The target, a thioesterase from an unclassified Rhizobium: MGHMNVQYYVAAFDQAMWHLVHALGYRTEWQKERGEGWADVQHNVSFSKELAVGSLFYVESAVSNIGGKSLTSFHRLYNINGELSASNEIKSVYFDLVERKGLVLPDEIRLNAEKHLEHKKLPGN

The starting binder, an antibody Fv: VH: EVQLQQSGPELEKPGASVKISCKASGYSSDLAFFNWVKQSNGKSLEWIGNILPDDDFDSYNQKFKGRATLTVDKSSSTAYMQLKSLTSEDSAVYYCARGYEGQSDLAYWGQGTTLTVSS VL: DIQMTQSPASLSASVGETVTITCRASKNILYFLAWYQQKQGKSPQLLVYNANSLAEGVPSRFSGSGSGTQFSLKINSLQPEDFGSYYCQHVVQPPYTFGGGTKLEIK

Folding the sequences together gives this model.
Amino acid sequence: MGHMNVQYYVAAFDQAMWHLVHALGYRTEWQKERGEGWADVQHNVSFSKELAVGSLFYVESAVSNIGGKSLTSFHRLYNINGELSASNEIKSVYFDLVERKGLVLPDEIRLNAEKHLEHKKLPGN
Amino acid sequence: EVQLQQSGPELEKPGASVKISCKASGYSSDLAFFNWVKQSNGKSLEWIGNILPDDDFDSYNQKFKGRATLTVDKSSSTAYMQLKSLTSEDSAVYYCARGYEGQSDLAYWGQGTTLTVSS
Amino acid sequence: DIQMTQSPASLSASVGETVTITCRASKNILYFLAWYQQKQGKSPQLLVYNANSLAEGVPSRFSGSGSGTQFSLKINSLQPEDFGSYYCQHVVQPPYTFGGGTKLEIK
Repeated sequence: MGHMNVQYYVAAFDQAMWHLVHALGYRTEWQKERGEGWADVQHNVSFSKELAVGSLFYVESAVSNIGGKSLTSFHRLYNINGELSASNEIKSVYFDLVERKGLVLPDEIRLNAEKHLEHKKLPGN
Repeated sequence: EVQLQQSGPELEKPGASVKISCKASGYSSDLAFFNWVKQSNGKSLEWIGNILPDDDFDSYNQKFKGRATLTVDKSSSTAYMQLKSLTSEDSAVYYCARGYEGQSDLAYWGQGTTLTVSS
Repeated sequence: DIQMTQSPASLSASVGETVTITCRASKNILYFLAWYQQKQGKSPQLLVYNANSLAEGVPSRFSGSGSGTQFSLKINSLQPEDFGSYYCQHVVQPPYTFGGGTKLEIK
């Protein structure tokens, strides 16, 4: 097949989500020091155009909603010509890694998410 | 092994409301949705909606929005579906179902609850 | 909403035959498609997820295939316990709609 495997789309969106939460102030040491992390609990994927195997692509991410313990983020994957290939709306919960329950978003993360919520529109929307 | 135990059969009159329960046991997670599915005439399956315990996330099929209300009692791992303004067309079997954390496939199903609405 | 068109609506076959059921999505759903089996009087049971992955405990005579908008469930060498109803469902975005079902009957 000359088209990008679906698993690679999923992997690209997963990586984009990690980049987003770090940009909002999440710190890797919180996993070890606090047992705190993120769980993606729902994906809402839309597919527009397939990519050929080996094609270059990029993902643009934004925050679309902020809950008490959760974020909704929106990720768009484009080919090098700027054409939308796929999008994913991800619902994520801030999470106690030991007790496996949701936690209230840290204030810093909430503040950063609120600042960027108004800048979430992507080219071609 | 996840098990979903639903409340028993319901007989109601038009215009009434009903509340069906679904208790999860064996494995319970705040990170897996409870889903509700209607089966009419023993054939047609319709997804009603889902809800994540202890969070803001819920989704409804527009056909049922405003009439169906989904809730979860996290302490008892029990989900509820309330359906109001009943008509005879609501007579059906109602299922609750769950996937694994972050999964939308319905791996675990309750036994079903039969609702009969008759005048 | 994404519509799921399932065919055939009913199918008669003998034990030992091979049958194929198809499901078409009105929009690209990638591989986010599930297949369920429902025996008469029972709850549905997950057979296949992600288009081609067998759920736990499902016999290897079942197989799923497809991606995008066209999907199939194949049952090789039918057994008596395989008769019942089969449904596809997309799980790409809410609402998670089902196909109309296929009733598989013994000939």

The site lay across several target strands, with a helix on one side and a loop on the other. The light chain covered the hydrophobic target residues V6, V10, V45 and F47, while the heavy chain met V41, V93 and the basic K69, K91 and R100. All structures and effects on binding described here came from computational prediction, not from experiment. Binder residues are marked heavy or light, and numbering is sequential along each chain. Each mutant was compared with the template, the best design up to that point.

Light F32→V replaced a ring in CDR-L1 that rested against target V45. The swap was predicted to be deleterious. Valine kept no lasting contact with the target, probably because it was too short to reach the strand.

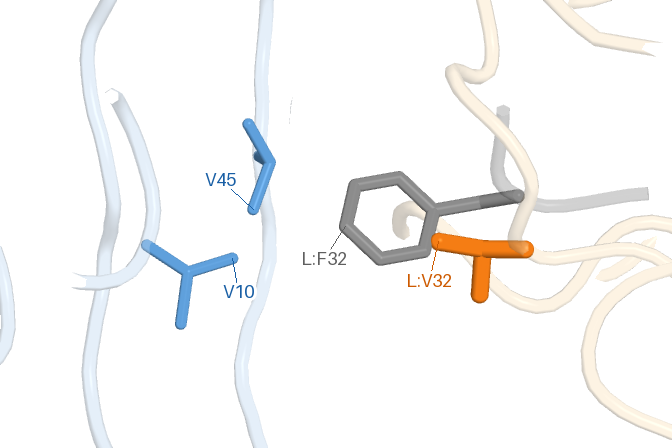
Light F32→V near target V10 and V45, with the old side chain gray, the new one orange and target residues blue. The close-ups each come from a single predicted structure, whose polar contacts are dashed; only those that persist from model to model count as bonds in the text.

Heavy G99→T added a side chain at a CDR-H3 position that had no regular contact with the target. The modelled interaction stayed about as strong, and the template was kept. Threonine did not engage the target either. Changes elsewhere may have cancelled out: light V92, for example, lost its backbone hydrogen bond to target V45, while light Q93 gained one to that backbone.

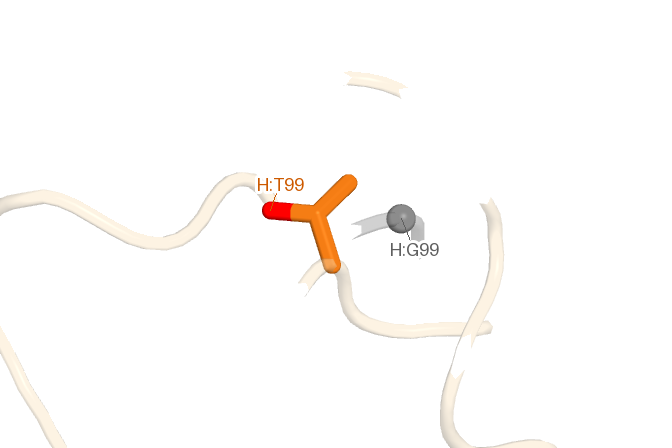
Heavy G99→T, with no target residue close enough to be drawn.

Light Y31→S removed a CDR-L1 ring that lay on V6 and V10 of the target helix. This mutant was predicted to be neutral and was not carried forward. Serine only grazed target V6, which suggested that the ring contributed little on balance.

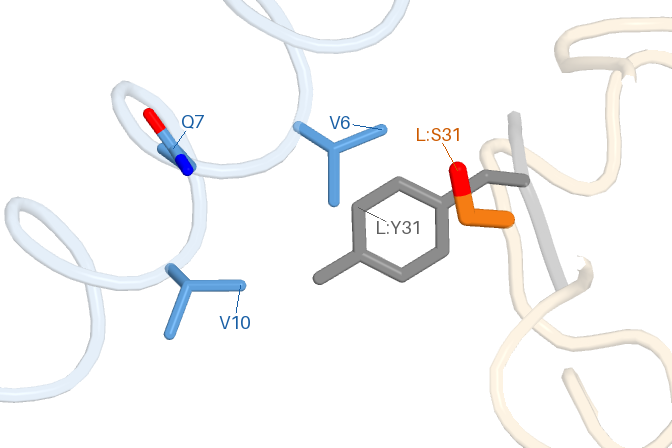
Light Y31→S beside target V6, Q7 and V10.

Light Y31→L exchanged the same tyrosine, over target V6 and V10, for an aliphatic residue. The predicted effect was again neutral, and tyrosine stayed. Leucine held on to target V6 alone. With aromatic, aliphatic and small polar residues faring alike, the position appeared permissive.

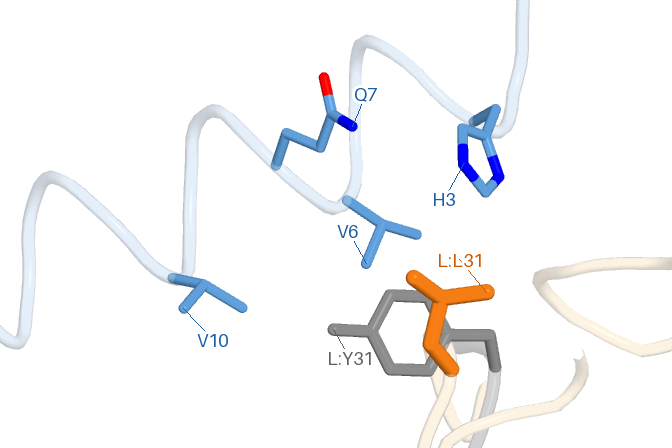
Light Y31→L with target H3, V6, Q7 and V10.

In CDR-L3, light Y96→Q replaced a tyrosine that was hydrogen-bonded to target Q42. The modelled interaction got weaker. Glutamine found no stable partner, and light Q93 lost its hydrogen bond to target S46, although light S67 picked up target V6. Glutamine can form hydrogen bonds too, but presumably lacked the reach and rigidity of the ring.

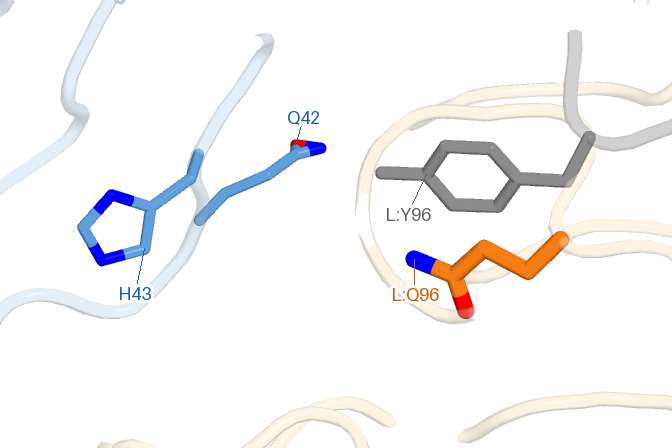
Light Y96→Q next to target Q42 and H43.

Heavy N50→L made a CDR-H2 residue hydrophobic where it just brushed target Q42. The prediction was that this swap was deleterious. Leucine remained in equally faint contact, and heavy F57 came away from target S70. A nonpolar group may have been a poor neighbour for the glutamine amide, though the direct contacts did not settle the matter.

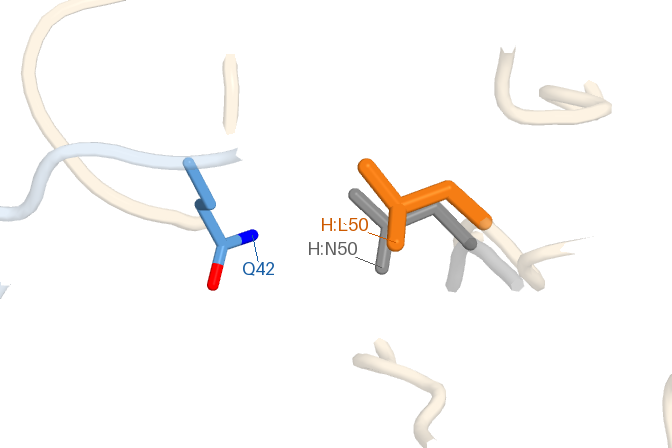
Heavy N50→L alongside target Q42.

Heavy F57→W enlarged a CDR-H2 ring seated among target V41, S70 and K91. The result was a weaker modelled interaction. Tryptophan retained only target K91, and a new salt bridge from heavy D55 to that lysine did not make up the difference. The indole was probably too bulky to sit where phenylalanine had.

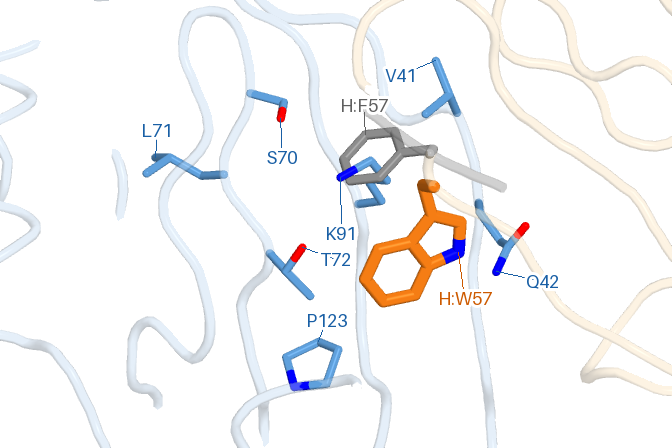
Heavy F57→W among target residues including V41, S70 and K91.

Heavy D30→G removed an acidic CDR-H1 side chain in glancing contact with target K101 and G102. It was predicted to be deleterious. Glycine had no persistent contact, and the salt bridge between heavy D54 and target K69 disappeared. A more flexible loop, or less negative charge beside a basic surface, could have accounted for the loss.

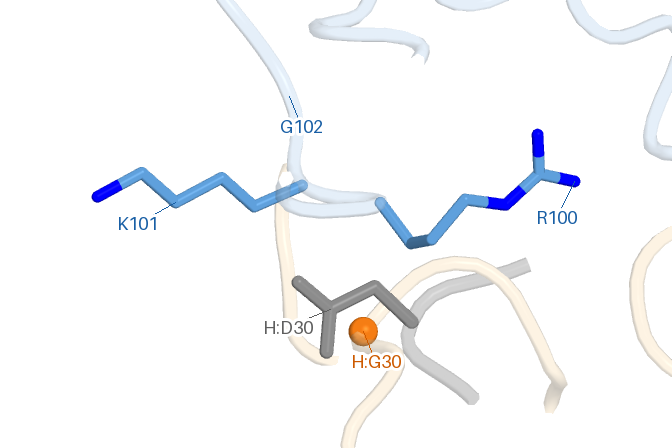
Heavy D30→G near target R100, K101 and G102.

Heavy D58→T took the charge off a CDR-H2 residue that only skimmed target K91. The modelled interaction got stronger, and this mutant became the template. Threonine itself made no lasting contact, but the binder shifted on the target. Heavy D30 took over the salt bridge to target K69 from heavy D54, and heavy L31 traded target V41 and F95 for K69 and G102. The gain therefore seemed to be indirect, arising from the new seating.

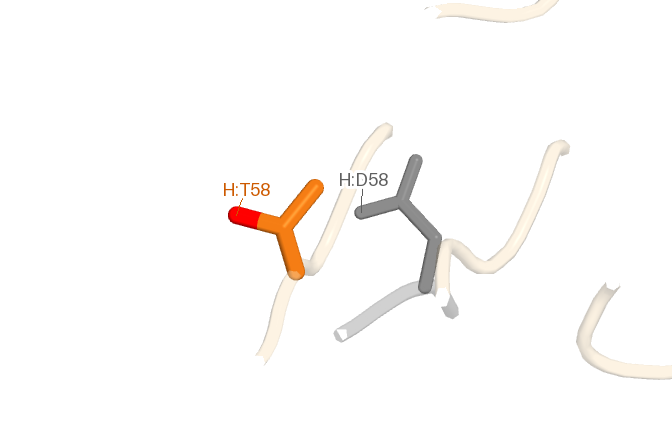
Heavy D58→T, with no target residue near enough to be shown.

Heavy D54→N turned a carboxylate into an amide. In the new template, this aspartate nestled against the target loop from G67 to K69, with hydrogen bonds to the backbone of G68, K69 and S70 and to the S70 side chain. The swap was predicted to be strongly deleterious. The binder moved, leaving asparagine in marginal contact with target K69, V93 and G102 and breaking the heavy D30 salt bridge. A run of backbone NH groups makes a good pocket for an anion, which a neutral amide likely could not satisfy.

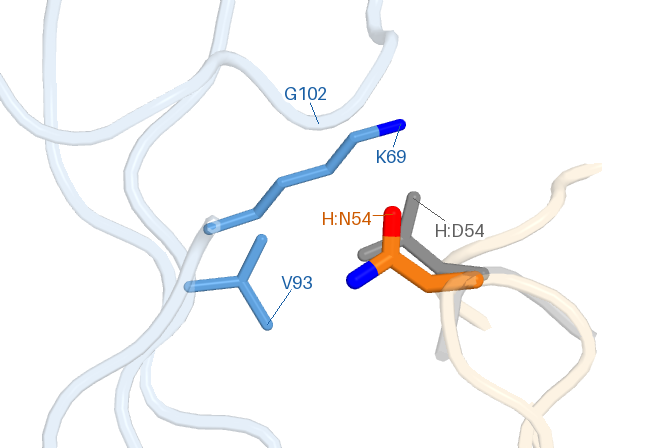
Heavy D54→N with target K69, V93 and G102, the old binder laid onto the new pose.

Light F32→Q put a polar side chain in place of the ring, which now leaned on target H43. The modelled interaction became much weaker. Glutamine scarcely reached the histidine, and new hydrogen bonds from light Y31 to target Q7 and from light Q93 to target S46 did not compensate. Together with the valine mutant, this pointed to a need for a large, flat, hydrophobic side chain.

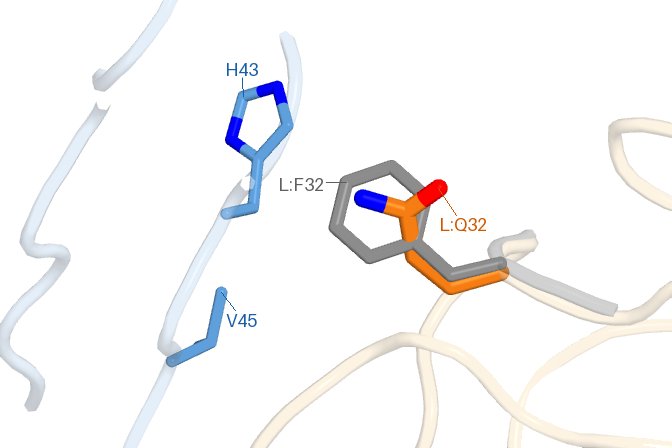
Light F32→Q beside target H43 and V45.

Heavy L31→V shortened a CDR-H1 side chain lying against target K69, V93 and G102. This swap was predicted to be beneficial and joined heavy D58→T in the template. Valine kept target K69 and V93, gave up G102 and added nothing, so the contacts did not explain the gain. Its compact, less flexible side chain may simply have fitted more easily.

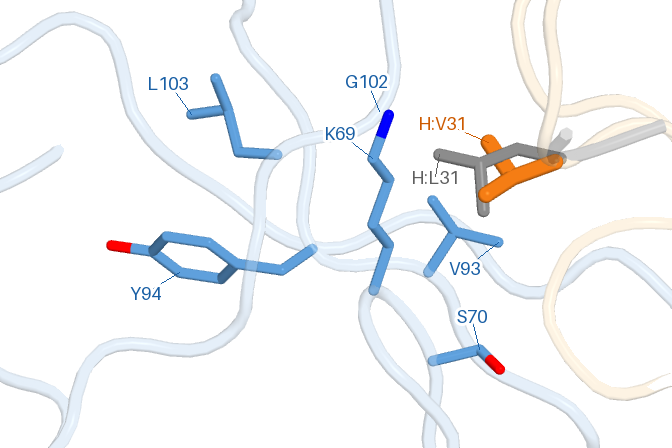
Heavy L31→V among target residues including K69, V93 and G102.

Heavy D54→E lengthened the acidic side chain that gripped target G68, K69 and S70. The modelled interaction weakened. Glutamate preserved much of the network but lost the hydrogen bond to the target S70 backbone, while heavy D55 lost its bond to target N65. Set beside the asparagine mutant, this suggested that the loop required both the charge and the short reach of aspartate.

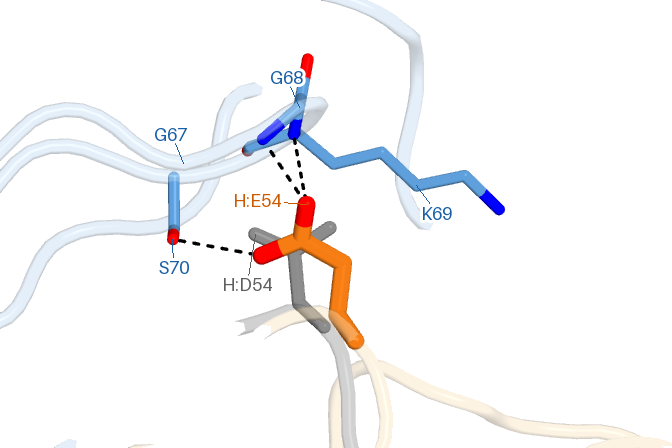
Heavy D54→E at target G67, G68, K69 and S70.

Heavy L52→F introduced a ring in CDR-H2 where leucine met target K91. The swap was predicted to be neutral and was not retained. Phenylalanine extended the contact to target V41 and S70, and heavy D54 settled against target G67. The cost of accommodating the ring perhaps offset the extra packing.

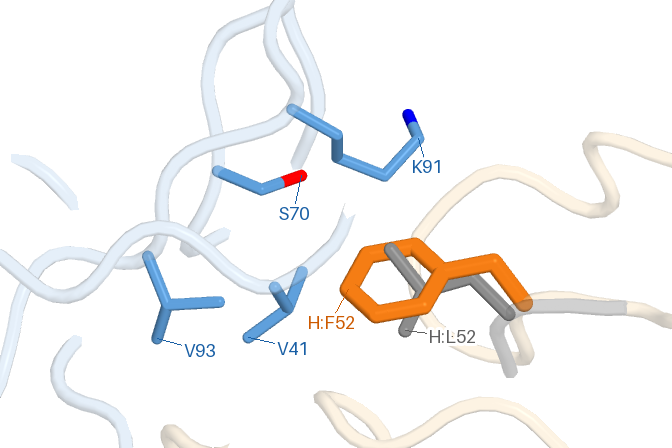
Heavy L52→F with target V41, S70, K91 and V93.

Heavy F57→E substituted an acid for a ring that, in this template, lay only against target K91. The modelled interaction was essentially unchanged, and phenylalanine stayed. Glutamate formed a salt bridge with the same lysine, apparently a fair exchange, since lysine offers both a hydrocarbon stem and a charged tip.

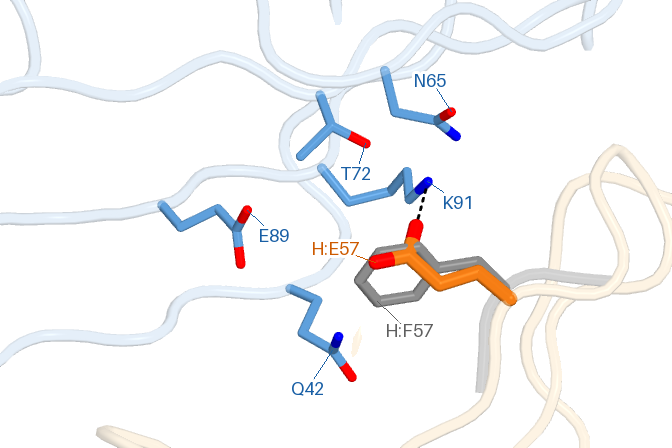
Heavy F57→E near target Q42, N65, T72, E89 and K91.

The best design carried heavy D58→T and heavy L31→V. Its modelled interaction was much stronger than that of the starting Fv, and its interface was predicted with confidence.

Its sequence: VH: EVQLQQSGPELEKPGASVKISCKASGYSSDVAFFNWVKQSNGKSLEWIGNILPDDDFTSYNQKFKGRATLTVDKSSSTAYMQLKSLTSEDSAVYYCARGYEGQSDLAYWGQGTTLTVSS VL: DIQMTQSPASLSASVGETVTITCRASKNILYFLAWYQQKQGKSPQLLVYNANSLAEGVPSRFSGSGSGTQFSLKINSLQPEDFGSYYCQHVVQPPYTFGGGTKLEIK

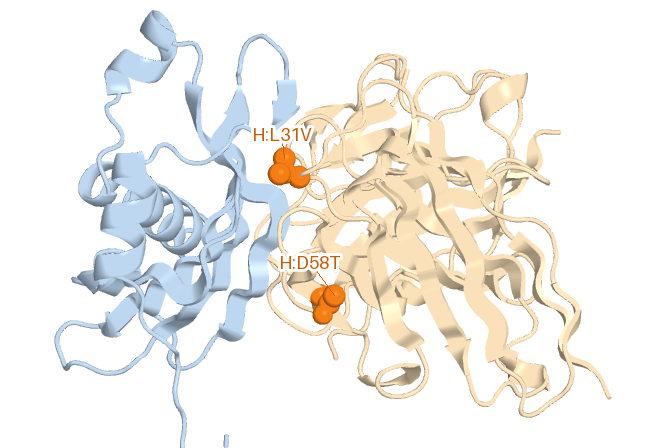
The whole final complex, with the target pale blue, the binder pale orange and the side chains of heavy V31 and T58 as orange spheres.

The predictions favored a binder anchored at both the target loop and the strand from V41 to F47. At the loop they called for aspartate at heavy 54, facing the backbone of target G68 to S70, supported by aspartate at heavy 30 and a compact valine at heavy 31 beside target K69. Threonine was preferred to aspartate at heavy 58, apparently for its effect on the seating. Along the strand they favored phenylalanine at light 32 against target H43, with tyrosine at light 96 and asparagine at heavy 50 hydrogen-bonded to target Q42.

There was latitude at light 31, heavy 52 and heavy 99, and heavy 57 could meet target K91 with either phenylalanine or glutamate. Most disfavored were an amide at heavy 54 or at light 32. The predictions also argued against glutamate at heavy 54 and, as tested before the binder shifted, valine at light 32, glutamine at light 96, leucine at heavy 50, glycine at heavy 30 and tryptophan at heavy 57.